User: The target is an (S)-ureidoglycine aminohydrolase cupin domain-containing protein from Pseudomonadota.

Target sequence: MSITQLSTSLRQQDMQAIGPVTNLGAIIESGDVQAYALGTFGAPTDPVSAGYFGVTRGVFRMTYPFNEQATVVHGVVKLTDVAAGTSVTYRAGDSWFVTQGTEVLWEIESDFFIKHFFAVVK

Starting nanobody, numbered sequentially: EVQLVESGGGVVQPGGSLRLSCAASGFDIEYSNMYWYRQAAGIERELIATIGLFGIIKYVDSVKGRFTISRDNSENTMYLQMNSLRAEDTGLYYCARSFLYRPDEKYWGQGTLVTVSS

Predicted structure:
Amino acid sequence: MSITQLSTSLRQQDMQAIGPVTNLGAIIESGDVQAYALGTFGAPTDPVSAGYFGVTRGVFRMTYPFNEQATVVHGVVKLTDVAAGTSVTYRAGDSWFVTQGTEVLWEIESDFFIKHFFAVVK
Amino acid sequence: EVQLVESGGGVVQPGGSLRLSCAASGFDIEYSNMYWYRQAAGIERELIATIGLFGIIKYVDSVKGRFTISRDNSENTMYLQMNSLRAEDTGLYYCARSFLYRPDEKYWGQGTLVTVSS
């Protein structure tokens, strides 16, 4: 049992590069969107997981494999719920909750973007 | 194009060992979630082992302690070492790949047959 500190000052150099977001199965619509990760609990395929996810500027589309609460640590992203056609722009300190199965368009509007997420697979 | 090719299946007596290979091409296994499944006659495919991003490994209880999943990123190949084989381990063994952000899409190899019989 432990308490894990979740830094709000974490930056790109603190994270592991994991290649383009297409390695994760996302579809890039524009830009050279490179992904970064740093786990804080478990792995993303676990029933419960948490971590930091970072990406460079660009636009990509993905389908959520889990229910996710996320908080923006750095940068700016516009998320579009594709089925609903609704968009919201999130900045550092903003949070969202998204349900498993939701298709989302990501538009990274800063040079780098970082969120911390907590994820539960239903 | 993406391909997964299993090999290493065969006939073995109970208590014996086999090592299965899954050679991948068209993508890097280092950045993928990879799986071993098996299918016995008359049963749906059963997930038995996972190796994911960052090398996180999981097994179902029925194989834990007997089977070991691994990968060699330089050879782009995943392995399943199967020890202490039992008759109920008989089946067609598939490797598979999924994408985190396209969880409904799974890509399969052709399968390699493992027969455990006395």

All structures and binding changes here are computational predictions, not laboratory measurements.

What does F54Y+Y101H do to the nanobody?

Model: It comes out behind in the prediction. Originally, F54 in CDR2 rests against target A37, while Y101 in CDR3 contacts target L24, G25, A26 and M62 and forms backbone hydrogen bonds with L24 and T63. The variant has no reliable pose, and neither replacement can be blamed individually.

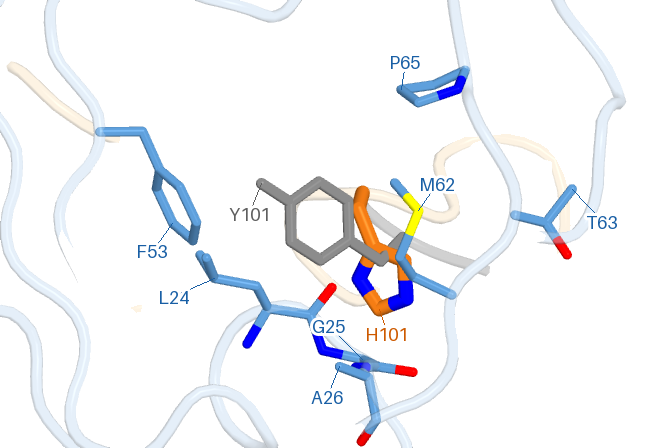
Y101H overlaid on the earlier pose near target L24, M62 and T63, with the old side chain gray, the new one orange and target residues blue. Throughout, dashed lines are the polar contacts of just the one model drawn; the text goes by what most predictions agree on, which may be fewer bonds.

User: What about F99R?

Model: The modelled interaction gets weaker. F99 in CDR3 lies along target N23, L24 and G25. Flexible, charged arginine may cover that stretch less well than a flat ring, though its placement is uncertain.

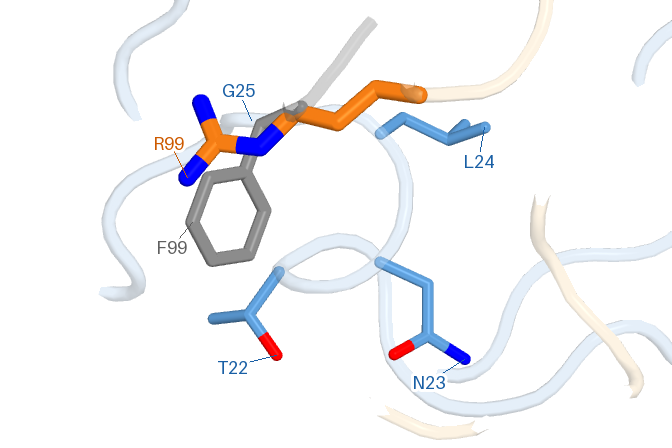
F99R beside target N23, L24 and G25.

User: And Y101R?

Model: This is expected to reduce affinity. The new contacts are unresolved, but a charge plausibly suits the target's nonpolar L24 and M62 less well than tyrosine's ring does.

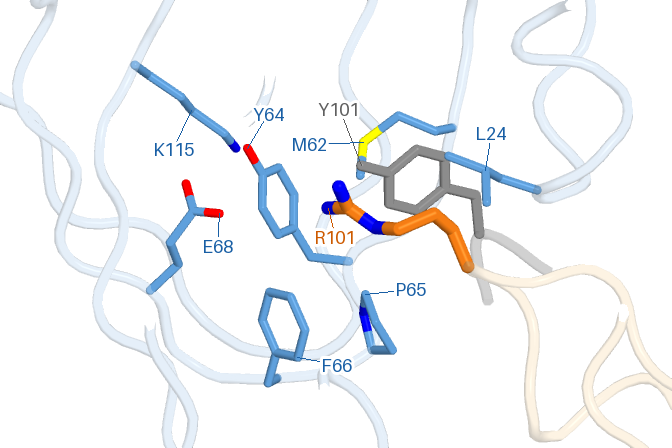
Y101R overlaid on the earlier pose near target L24, M62 and P65.

User: How does L53V+F54W fare?

Model: It falls behind in the prediction. In the starting CDR2, L53 only grazes target L24, and F54 meets target A37. Tryptophan might be too bulky, but the design has no dependable pose, and valine could also contribute.

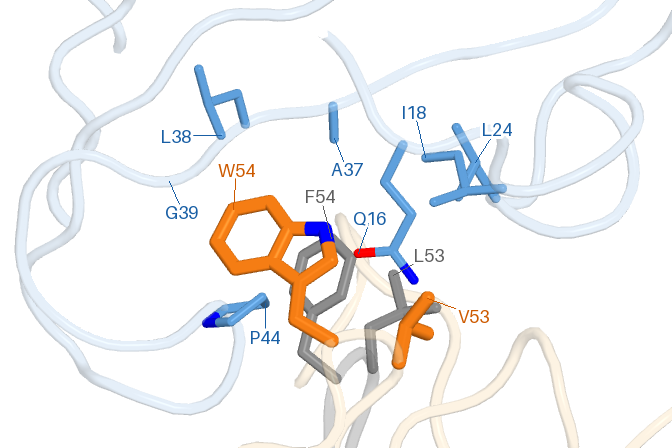
L53V+F54W near target I18, L24 and A37.

User: What happens with F99H?

Model: Predicted binding is about unchanged. Histidine keeps the contacts with target N23, L24 and G25, suggesting that another flat ring can serve. The pose shifts: binder L53 gains target P44, binder F54 gains target L38, and binder L100 trades target P44 for I18. Binder L100 and Y101 also lose their backbone hydrogen bonds to target L24. The start remains the working design.

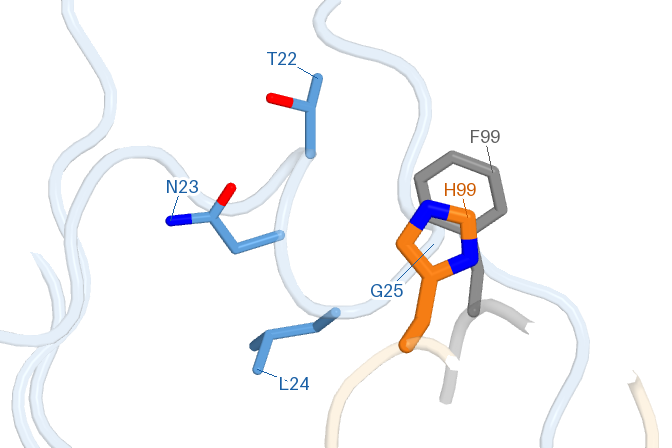
F99H beside target N23, L24 and G25.

User: And Y31I+Y101V?

Model: The pair weakens the modelled interaction. Y31 in CDR1 originally touches target I18 and N23. Valine at 101 may be too short to reach target M62, but the new geometry is uncertain and the effects cannot be separated.

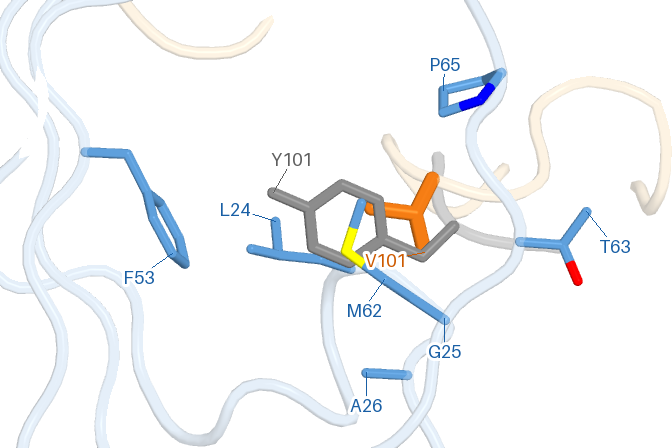
Y101V near target L24, A26 and M62.

User: What does R102N do?

Model: Affinity is expected to drop. R102 in CDR3 lies against target G25 and hydrogen-bonds to its backbone. Asparagine may lack the reach, although no trustworthy pose confirms this.

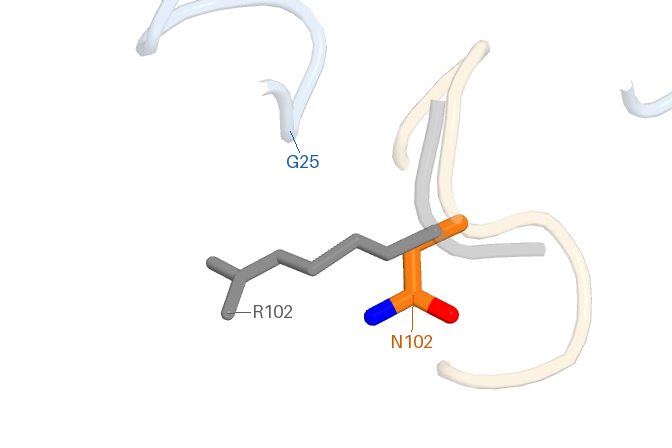
R102N beside target G25.

User: How about Y101K?

Model: It trails the working design in the prediction. Its contacts are unclear, but like arginine, lysine substitutes a charged chain for the ring against target L24 and M62, probably a poor match.

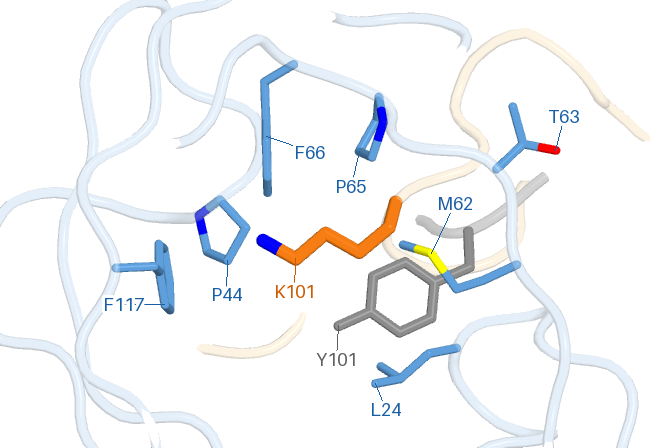
Y101K overlaid on the earlier pose near target L24, M62 and P65.

User: And F99N?

Model: The modelled interaction weakens, leaving no convincing pose. Since histidine is tolerated, losing the ring along target N23 to G25 seems a likelier cause than polarity alone.

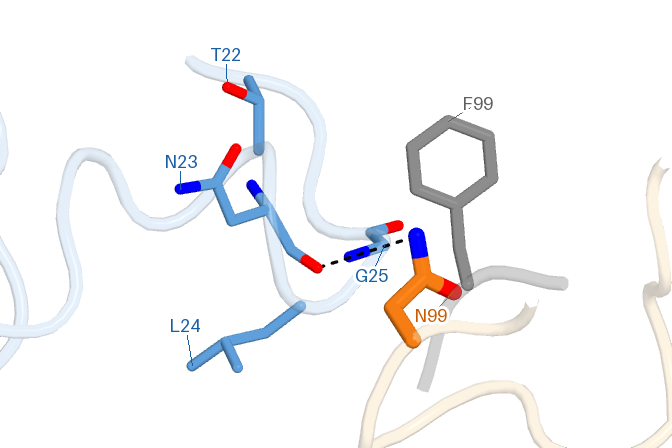
F99N beside target N23, L24 and G25.

User: What comes of R102K?

Model: It is expected to reduce affinity. Lysine keeps the positive charge, so the contact with target G25 may depend on arginine's broad, hydrogen-bonding guanidinium group. Where lysine would sit is unresolved.

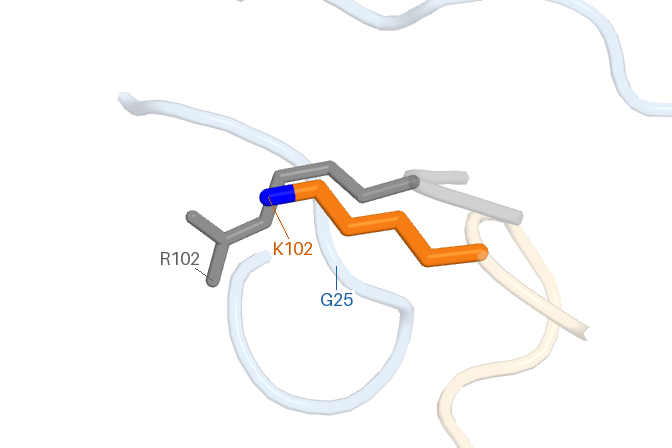
R102K beside target G25.

User: What about F99E+Y101F?

Model: This design comes out behind in the prediction. It swaps the ring beside target N23 to G25 for an acid and removes the hydroxyl at binder position 101. Ring loss would fit the earlier results at 99, but there is no reliable pose, and neither replacement is isolated.

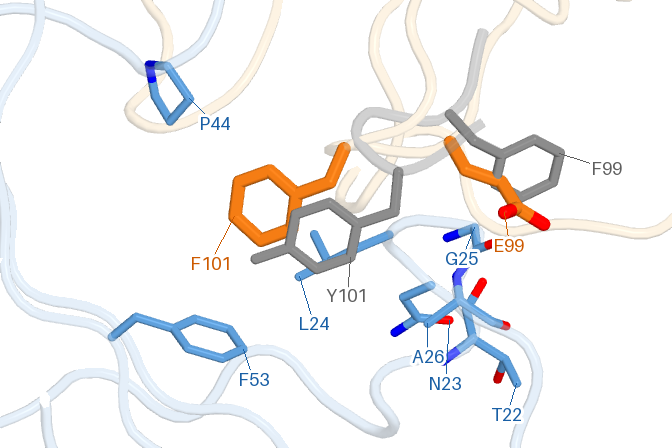
F99E+Y101F overlaid on the earlier pose near target N23, L24 and A26.

User: And L100V+R102T?

Model: Computed binding gets weaker. L100 in CDR3 originally contacts target P44 and P65 and shares a backbone hydrogen bond with target L24. The variant cannot be placed with confidence. Losing arginine may matter, as it does in the single replacements, while valine's part is unknown.

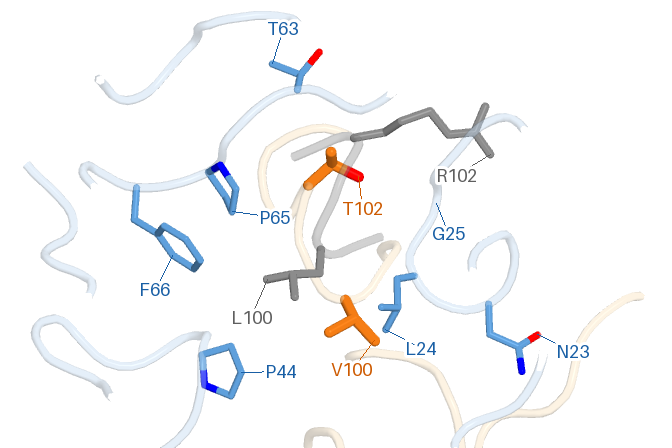
L100V+R102T overlaid on the earlier pose near target L24, G25 and P44.

User: How does Y31F+F99H do?

Model: It loses ground in the prediction. F99H alone is neutral, which points to Y31F or to the combination. Y31F removes a hydroxyl near target I18 and N23, but without a settled pose the contacts offer no explanation.

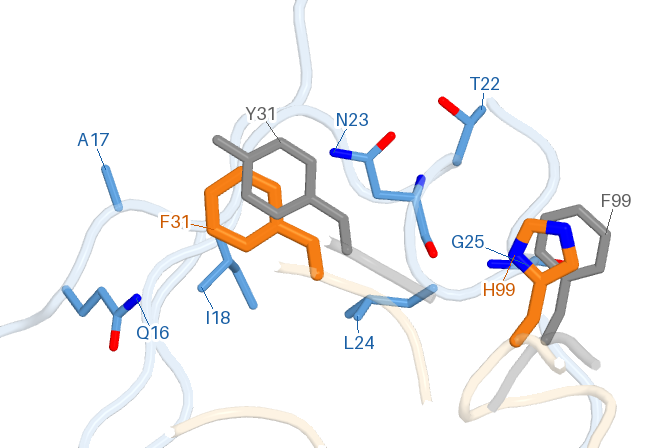
Y31F+F99H near target I18, N23 and L24.

User: What about Y31V?

Model: This is expected to enhance affinity greatly, and it becomes the working design. Valine keeps the contact with target I18 and gives up the one with N23. Elsewhere, binder F54 gains target L38, and binder R97 hydrogen-bonds to the backbone of target N23. A compact nonpolar side chain may satisfy target I18 while letting neighboring loops settle better than a ring allows.

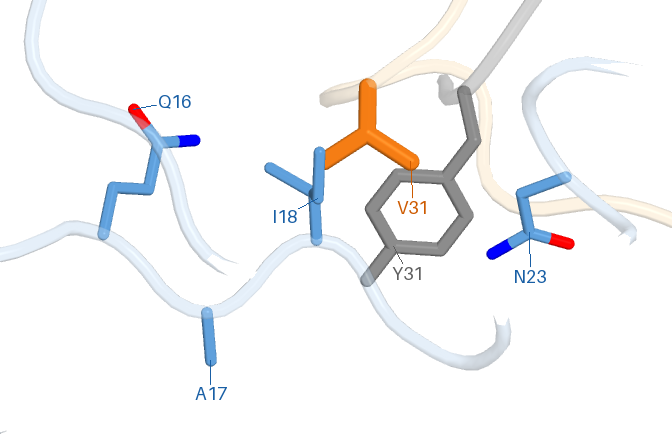
Y31V near target Q16, I18 and N23.

User: What does adding Y101F+R102N do?

Model: The modelled interaction gets weaker. F101 preserves tyrosine's contacts, whereas N102 loses target G25 and finds no lasting partner. Binder N33 gains target T45, but the hydrogen bonds from binder R97 to target N23 and binder L100 to target L24 disappear. R102N is the likelier cause, given its earlier result alone.

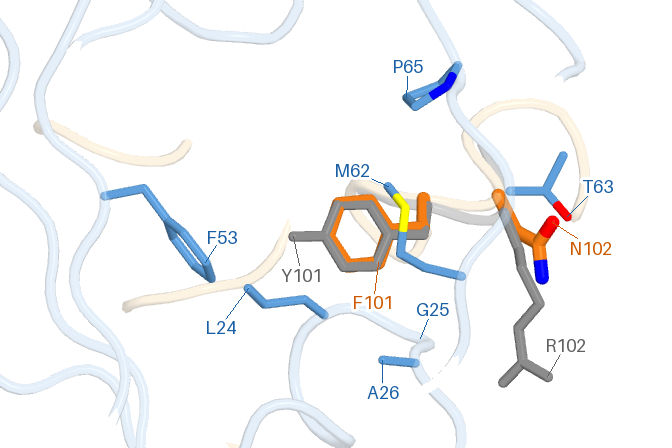
Y101F+R102N near target L24, G25 and M62.

User: And R102D?

Model: It comes out far behind in the prediction, with no credible pose. Arginine rests on target G25 in the working design. Aspartate is short and negatively charged, so it probably cannot reach as far and may be disfavored near backbone carbonyls.

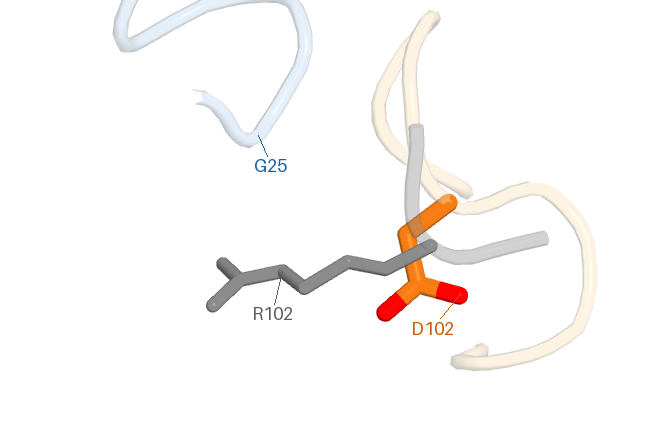
R102D overlaid on the earlier pose beside target G25.

User: What happens with L100V+Y101F?

Model: The modelled interaction gets much stronger, and both replacements join Y31V in the working design. V100 still touches target L24 and P44, though without leucine's backbone hydrogen bond. F101 keeps its own backbone bond to target L24 and its contacts with L24, A26 and M62, while letting go of G25 and P65. Binder N33 gains target T45, binder F54 loses target P44, and binder R97 loses its bond to target N23.

These contacts do not readily explain so large a gain, though slightly smaller nonpolar side chains may seat CDR3 better. Neither replacement earns the credit alone, and each earlier pairing that includes one also removes binder F99 or R102.

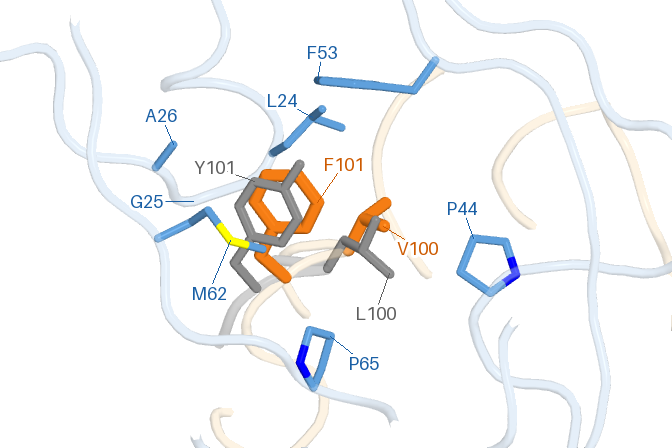
L100V+Y101F near target L24, P44 and M62.

User: And F101M?

Model: It is expected to reduce affinity, so F101 stays. Methionine retains the backbone bond to target L24 and contacts with L24 and M62, but loses A26. A ring seems to cover this patch better than a flexible nonpolar chain.

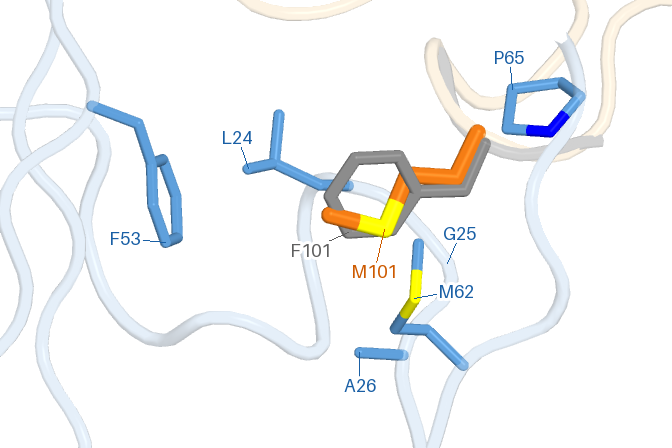
F101M near target L24, A26 and M62.

User: Which design is best overall?

Model: Y31V+L100V+Y101F, which comes out far ahead of the start in the prediction and has a confidently modelled interface.

Its sequence: EVQLVESGGGVVQPGGSLRLSCAASGFDIEVSNMYWYRQAAGIERELIATIGLFGIIKYVDSVKGRFTISRDNSENTMYLQMNSLRAEDTGLYYCARSFVFRPDEKYWGQGTLVTVSS

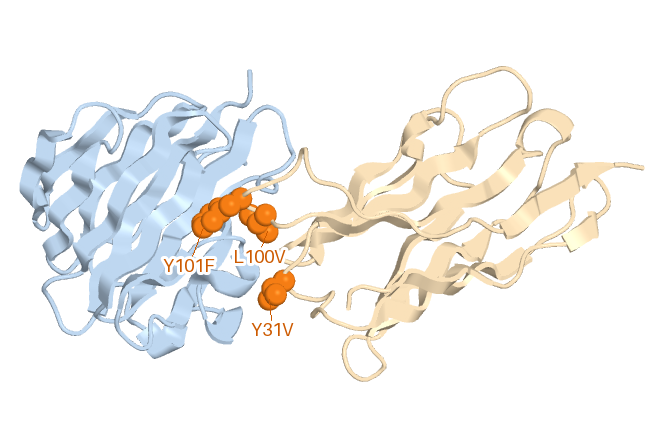
The whole final complex, with the target pale blue, the binder pale orange and the Y31V+L100V+Y101F side chains as orange spheres.

User: What does this target want from a binder?

Model: The predictions favor a CDR3 fitted closely to target N23 through A26. That means a flat ring at binder position 99, and valine at 100 paired with phenylalanine at 101, which reaches target M62 and bonds to the backbone of target L24. Arginine is preferred at 102, hydrogen-bonding to target G25. In CDR1, the predictions favor a compact valine at 31 against target I18.

Around this core, binder F54 covers target A37 to G39, binder I56 meets target G42 and A43, binder K58 forms a salt bridge with target D46, and binder P103 rests on target P65. None of these is varied alone, so their preferences are less certain.

The predictions argue against charged side chains at 99 or 101, giving up either ring, and replacing R102, even with lysine and especially with aspartate.